Target, a rhodanese-like domain-containing protein from Bacillales: MATLYILFTMALMWTIYQVWPVRYLSCLKMNLRDSINKLPPSIKFLDVRDVTEFDRTHIPDSINISLGRLPFLWHKELSPGDEVMILADSCFKSRKAARILQRKGFRKLYTVHGPVLDHL

Starting binder, a nanobody (VHH) numbered sequentially along its chain: QVQLVESGGGLVQAGGSLKVSCAASGRDFGLMAFAWFRQAPGKEREFVSGIRRRGTTEYADSVKGRFTISRDNTKNTVSLQMDSLKPEDTAVYYCAAANPFRRSLTRPSEIDYWGQGTQVTVSS

The predicted pose of the binder on its target:
């Protein structure tokens, strides 16, 4: 009984953690094509989809580092002082990418509602 | 908003070189993609060259190897260095700016802002 309660509590806390808002991530209600002037001029677009999805179609000039490789390869294209727009195929993946970058010292993180394909 | 002003056009002999520049104003310069188009008398406006904010360049086949596009984000300028000029290069050259999310810069319909143009004349 106590062991089941502990496992249930841990699963609940893990679930809450997964959906908890990322502190330095701002979610913008905008269409990227229509609202370019609302973005910082030096913003970097980071597409965290797999290379095959990226190669099929993507926002021009975006950086592609898949979500699984992001913890290991972020430094090749990004610096913690950068302003980064995170592009993903789901809100969950955007938050996960933001959490990874936040742990690396990033403080200026952005995403938009909806999957990246809605902005293509 | 971006405003575009071209300069550097003129008359040059065939085989010569000329540099045209585009001064862009507005806080959005660093976000925009830029292109050069040209229009010869009696012809449609055609793509010459394009450059994106991260520096990726594109050239029309007719100018590849002879023309070089560059951008200077500190001076807010876009330049087109034209070498080995031919009489067929005679046209009004237009600076163009597009939303960075346009997938193609090669069609006039993809362009959001145009300059007034500068005349380039190549004599034989």
């Amino acid at each position: 009984m106590a062991t089941l309660y502990i496992l249930f509590t841990m699963a609940l806390m893990w679930t809450i953690y997964q959906v908890w808002p990322v502190r330095y991530l701002s979610c913008l209600k905008m269409n990227l094509r229509d609202s370019i002037n609302k973005l910082p001029p030096s913003i970097k677009f980071l597409d965290v989809r797999d290379v095959t999805e990226f190669d099929r179609t993507h926002i021009p000039d975006s950086i592609n580092i898949s979500l699984g490789r992001l913890p290991f390869l972020w430094h090749k294209e990004l610096s913690p002082g950068d302003e980064v727009m995170i592009l993903a195929d789901s809100c969950f993946k955007s938050r996960k990418a933001a959490r990874i970058l936040q742990r690396k010292g990033f403080r200026k993180l952005y995403t938009v509602h909806g999957p990246v394909l809605d902005h293509l | 908003q971006v405003q575009l002003v071209e300069s550097g056009g003129g008359l040059v002999q065939a085989g010569g070189s000329l540099k045209v520049s585009c001064a862009a104003s507005g806080r959005d310069f660093g976000l925009m993609a830029f292109a050069w188009f040209r229009q010869a008398p009696g012809k449609e406006r055609e793509f010459v060259s394009g450059i994106r904010r991260r520096g990726t360049t594109e050239y029309a086949d007719s100018v590849k190897g002879r023309f070089t596009i560059s951008r200077d984000n500190t001076k807010n300028t876009v330049s087109l260095q034209m070498d080995s000029l031919k009489p067929e290069d005679t046209a009004v050259y237009y600076c163009a700016a597009a939303n960075p999310f346009r997938r193609s810069l090669t069609r006039p319909s993809e362009i959001d802002y145009w300059g007034q143009g500068t005349q380039v004349t190549v004599s034989s």

All structures and binding effects described here are computed predictions, not laboratory measurements.

## Design 1: G30A

G30A adds a methyl group in the binder's CDR1, where glycine only grazes target P41. Predicted affinity is essentially unchanged, and the starting design remains the current lead. A30 rests against P41, but binder R53 loses its hydrogen bond to that residue's backbone, so the two effects may cancel.

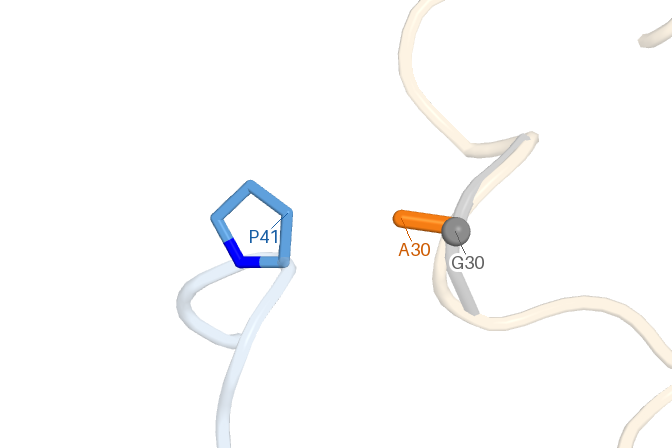
G30A beside target P41, with the old side chain gray, the new one orange and the target blue. These views use one predicted model apiece and draw its polar contacts as dashes; the description keeps to bonds found in a majority of the models.

## Design 2: R54K

R54K replaces a CDR2 arginine that lies against target D61 and I63 and forms a salt bridge with E77. The modelled interface deteriorates. The binder cannot be placed reliably, leaving its new contacts unknown. Lysine keeps the charge, which suggests that arginine's reach or branched hydrogen-bonding tip matters.

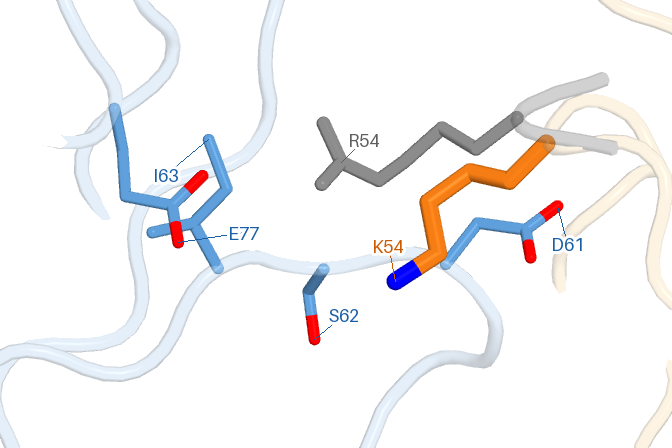
R54K with target D61, S62, I63 and E77.

## Design 3: P100E

In CDR3, P100E substitutes glutamate for a proline that touches target I36. Predicted affinity decreases, and no dependable pose emerges. A charge is probably unwelcome beside this hydrophobic residue.

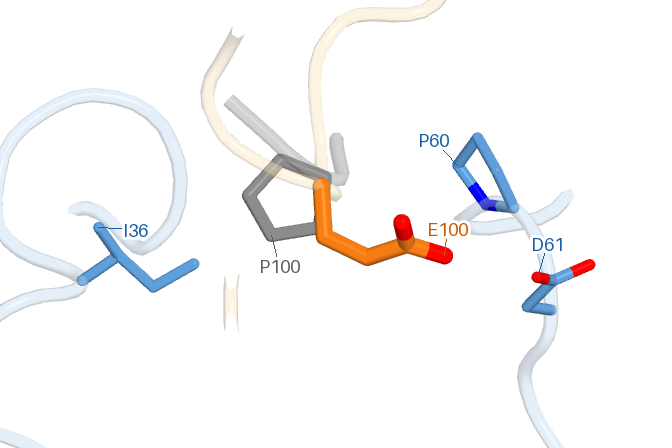
P100E with target I36, P60 and D61.

## Design 4: R52H and R53F

R52H and R53F remove adjacent CDR2 arginines. R52 lies against target P60 and D61, while R53 hydrogen-bonds to the backbone of target P41 and I43 and also engages D61. The pair is predicted to impair binding. The resulting pose is uncertain. Phenylalanine cannot supply arginine's side-chain hydrogen bonds, but either replacement could be responsible.

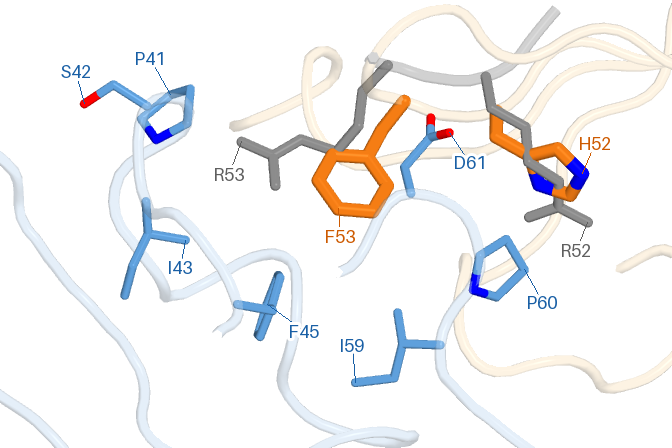
R52H and R53F with target residues including P41, I43, P60 and D61.

## Design 5: L31F and P100I

L31F enlarges a CDR1 leucine touching target I36 and P41, and P100I replaces the proline beside I36. The modelled interface improves, making this the current lead.

F31 spreads across target I36, N37, L39, P41, I43 and F45, while I100 meets I36, F45 and I59. Binder D28 trades packing for a hydrogen bond with target N37, and binder N99 loses its bond to the target R33 backbone. Fuller coverage of the hydrophobic patch likely explains the gain, though this design cannot apportion it between the replacements.

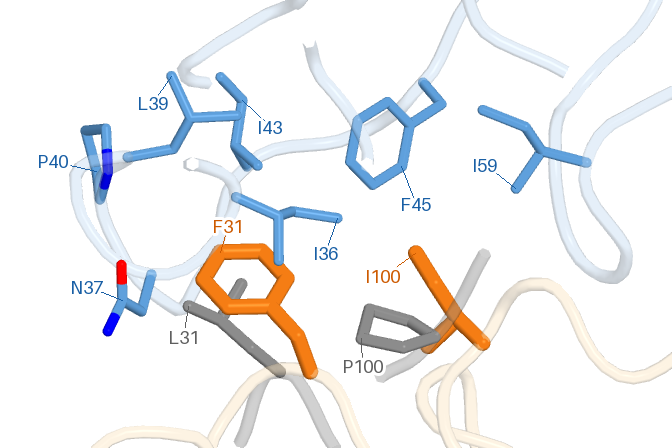
L31F and P100I with target residues including I36, L39, I43, F45 and I59.

## Design 6: R52H and F101N

R52H alters the arginine beside target P60, and F101N removes a CDR3 ring nestled among target L32, R33, I36 and I59. Predicted affinity decreases sharply, with no trustworthy placement of the binder. A small polar amide plausibly covers that largely nonpolar surface poorly, although R52H may contribute too.

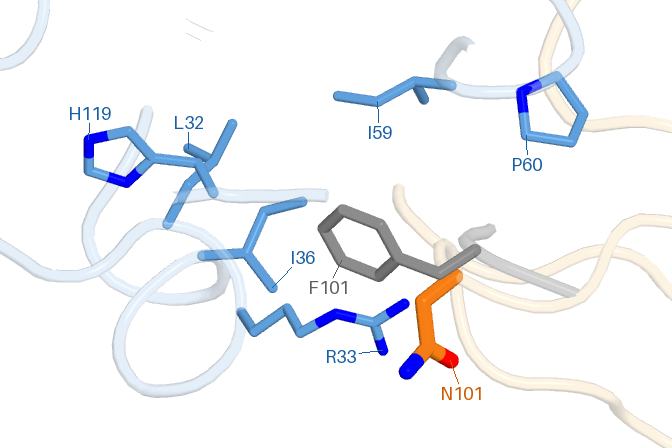
F101N laid onto the earlier design's pose, with target residues including L32, R33, I36 and I59.

## Design 7: R103Q

In the current lead, R103 of CDR3 only brushes target T57 and P60. The replacement R103Q is predicted to improve binding and is carried forward. Q103 hydrogen-bonds to the target H58 backbone and sits against P60, although binder D28 loses its bond to target N37. The shorter, neutral side chain seems to fit this target loop more closely.

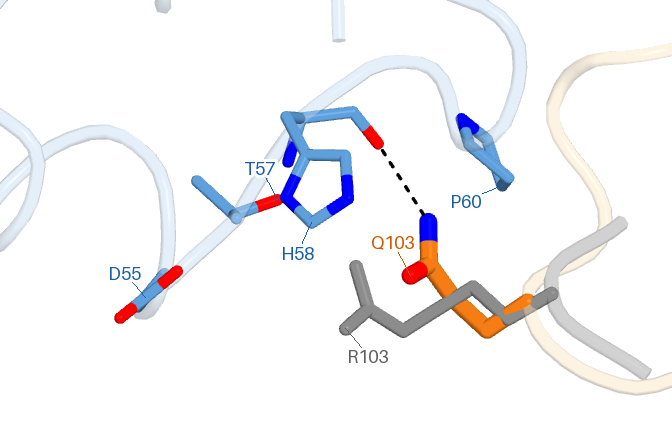
R103Q with target D55, T57, H58 and P60.

## Design 8: G30A

G30A returns, now alongside F31, I100 and Q103, with the glycine still scarcely reaching target P41. Predicted affinity increases, and A30 joins the current lead.

The methyl group meets P41, binder D28 regains its hydrogen bond to target N37, and binder R54 gains one to the target D61 backbone. This time binder R53 keeps its bond to P41. The value of this small contact apparently depends on its surroundings, perhaps on the neighboring F31.

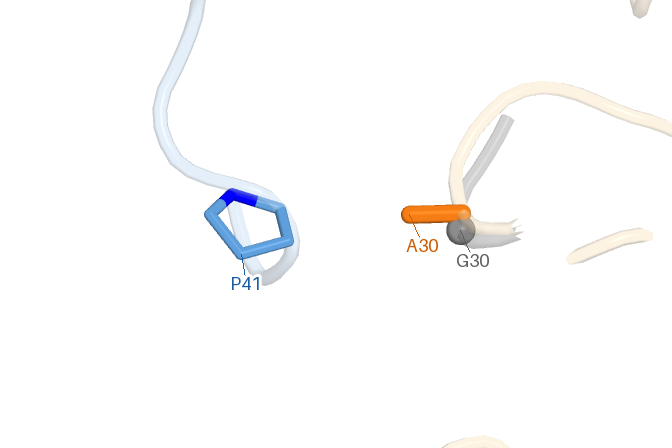
G30A beside target P41.

## Design 9: R53Y

R53Y puts an aromatic ring in place of the arginine that hydrogen-bonds to the backbone of target P41 and I43. The modelled interface deteriorates severely.

Y53 bonds to and touches P41, and its backbone bonds to target D61, but the I43 bond disappears. Binder A30 also loses contact with P41, and binder T56 loses a hydrogen bond to D61. The rigid ring may push nearby binder residues out of position.

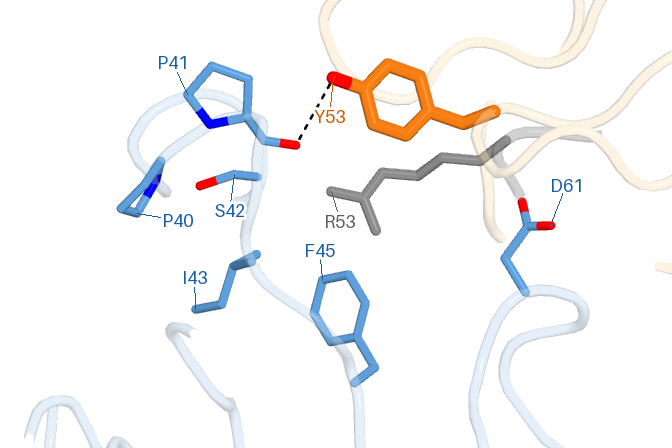
R53Y with target residues including P41, I43, F45 and D61.

## Design 10: R54H

R54H shortens an arginine that hydrogen-bonds with target D61, lies against D61 and I63, and pairs with E77, despite the nearby positive charge of target K44. Predicted affinity decreases.

H54 retains only packing against D61. Binder R53 now touches D61 too, but binder T56 loses its bond there. Histidine is probably too short, and too seldom charged, to span this site.

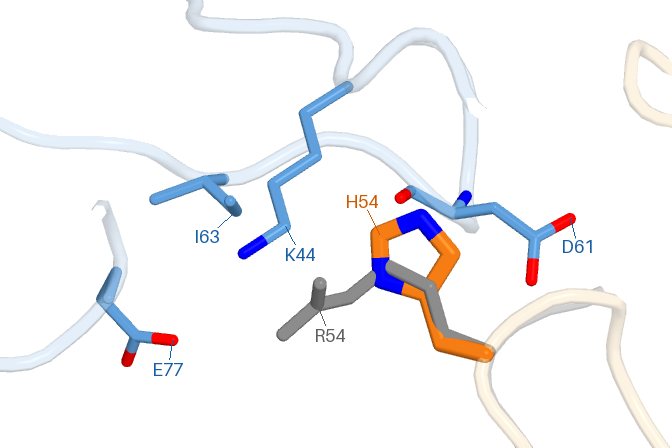
R54H with target K44, D61, I63 and E77.

## Design 11: R53H and I100L

R53H changes the arginine bonded to the target P41 and I43 backbone, while I100L reshapes the side chain touching target I36, F45 and I59. Together they are predicted to impair binding greatly. H53 contacts F45 but makes neither hydrogen bond, and L100 keeps I36 and I59 while losing F45. Both lost bonding and altered packing could contribute.

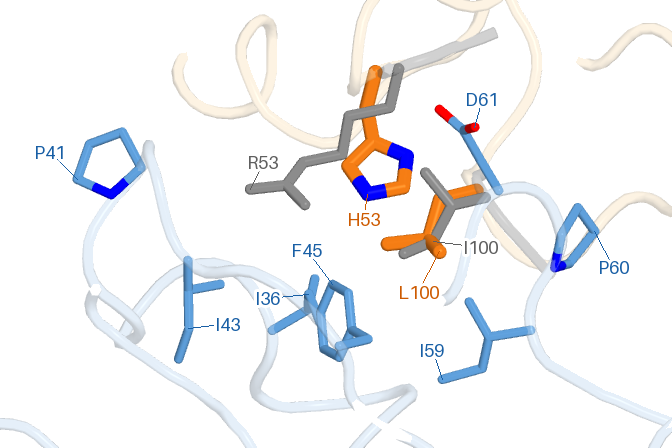
R53H and I100L with target residues including I36, P41, I43, F45 and I59.

## Design 12: I100W

I100W introduces a much larger side chain where isoleucine fits against target I36, F45 and I59. Predicted affinity decreases steeply.

W100 keeps I36 and I59 but leaves F45 for target L32 and R33. Binder F101 loses its contacts with L32 and I36, and binder R54 loses its bond to the target D61 backbone. Tryptophan appears to crowd its neighbor off surface that was already well covered.

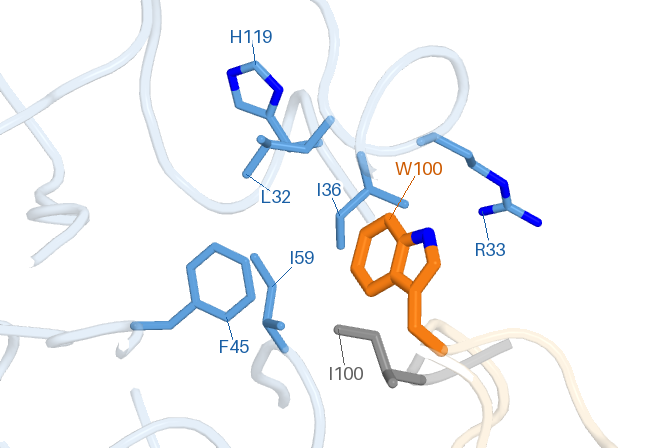
I100W with target residues including L32, R33, I36, F45 and I59.

## Design 13: R53Q

R53Q substitutes a neutral amide for the arginine that bonds to the backbone of target P41 and I43. Predicted affinity holds about level, and the current lead keeps R53.

Q53 bonds to the target P60 backbone instead, and binder R54 gains a salt bridge with target D61. These contacts may compensate, suggesting that a flexible hydrogen-bond donor matters more here than charge.

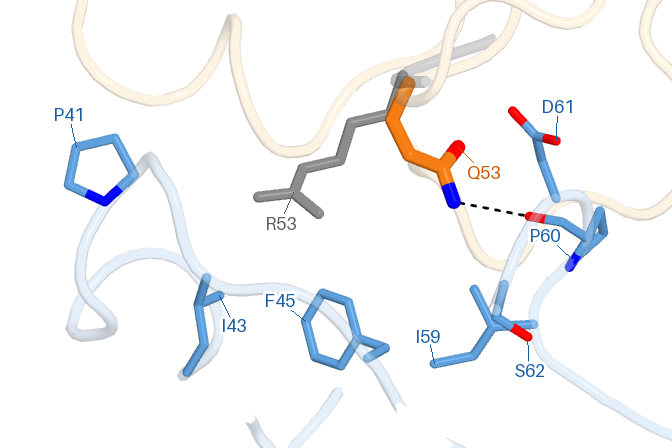
R53Q with target residues including P41, I43, P60 and D61.

## Design 14: A30I

A30I enlarges the alanine resting on target P41. The modelled interface deteriorates. I30 still reaches only P41, while binder R54 and T56 each lose a hydrogen bond to target D61. The branched bulk may shift the binder enough to loosen CDR2.

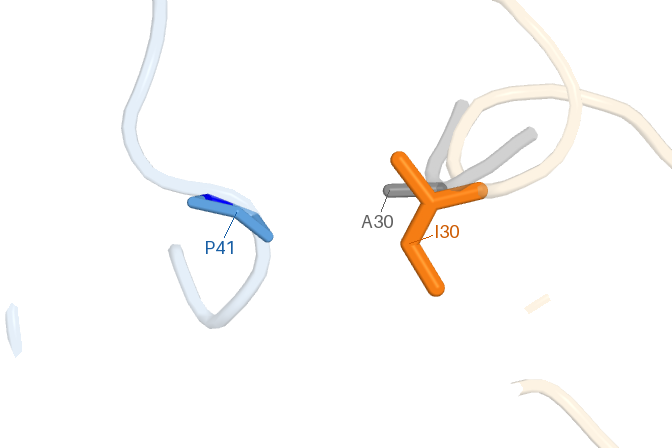
A30I beside target P41.

## Design 15: F31L and T56K

F31L removes the ring covering target I36, N37, L39, P41, I43 and F45, and T56K replaces the CDR2 threonine bonded to target D61. The combination is predicted to impair binding severely.

L31 reaches only I36 and P41, and K56 finds no stable partner. Binder R53 gains contact with D61, but binder I100 loses target I59, and the bonds from binder D28 to N37 and binder R54 to the D61 backbone vanish. Either replacement could drive the decline.

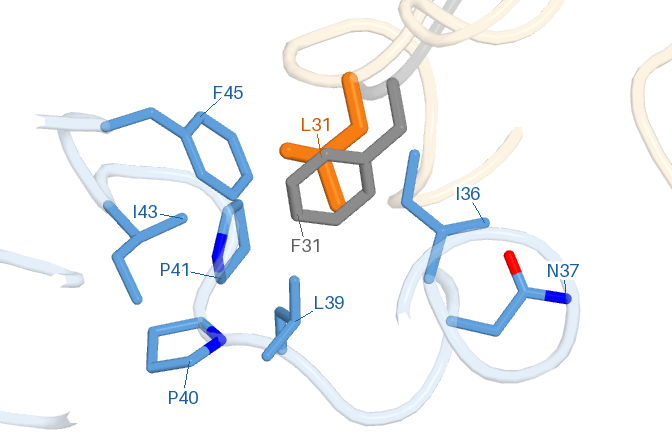
F31L with target residues including I36, N37, L39, P41, I43 and F45.

## Design 16: F31L

F31L alone restores the starting leucine in place of the ring spanning the target patch from I36 to F45. Predicted affinity decreases sharply.

Contact again shrinks to target I36 and P41. Binder D28 loses its hydrogen bond to target N37, and binder R54 and T56 each lose one to target D61. A large loss therefore does not require T56K. The ring likely both fills the patch and steadies the surrounding polar contacts.

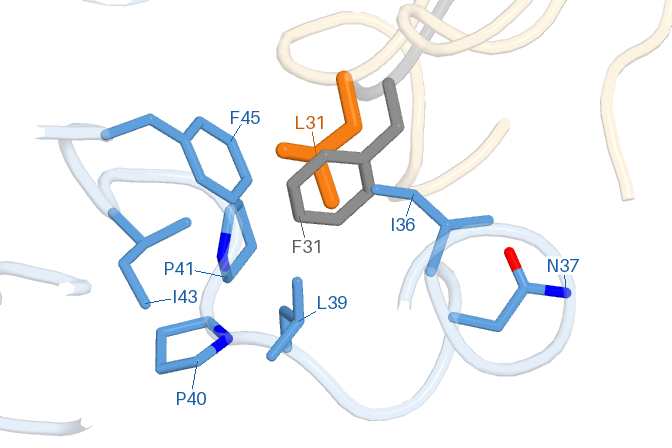
F31L alone, with target residues including I36, L39, P41, I43 and F45.

## Overall best design

Design 8 is the best overall, carrying G30A, L31F, P100I and R103Q. Its modelled interface improves greatly on the starting one and is predicted with confidence.

Final sequence: QVQLVESGGGLVQAGGSLKVSCAASGRDFAFMAFAWFRQAPGKEREFVSGIRRRGTTEYADSVKGRFTISRDNTKNTVSLQMDSLKPEDTAVYYCAAANIFRQSLTRPSEIDYWGQGTQVTVSS

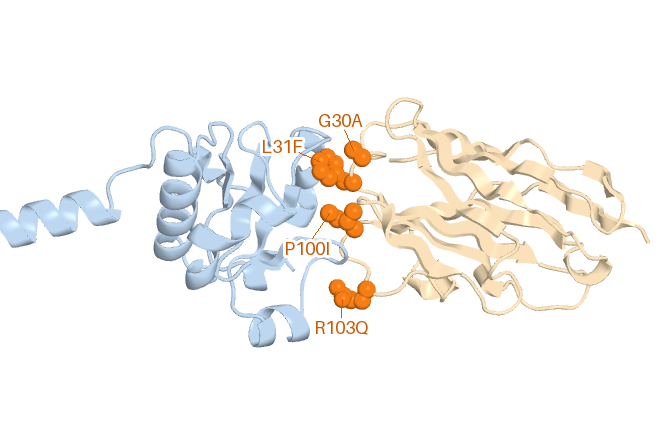
The whole final complex, with the target pale blue, the binder pale orange and side chains that differ from the start as orange spheres.

## What the predictions favor

The predictions favor closely fitted hydrophobic side chains over target I36, F45 and I59 and their neighbors. Binder F31 has the clearest support, with I100 and F101 covering the adjoining surface. Once these and Q103 are present, a small alanine at binder position 30 suits target P41.

Around that core, they favor polar side chains that reach the target's backbone and acidic residues. Binder position 53 accepts arginine or glutamine, position 54 prefers arginine for target D61 and E77, and position 103 prefers glutamine to arginine for the target H58 backbone. Binder D28, R52 and T56 add contacts, though none is tested alone.

The binder changes to avoid, according to the predictions, are isoleucine at 30, leucine at 31, tyrosine and possibly other rings at 53, lysine or histidine at 54, and glutamate or tryptophan at 100. Histidine at 52, leucine at 100 and asparagine at 101 are also suspect, although each appears only in paired replacements.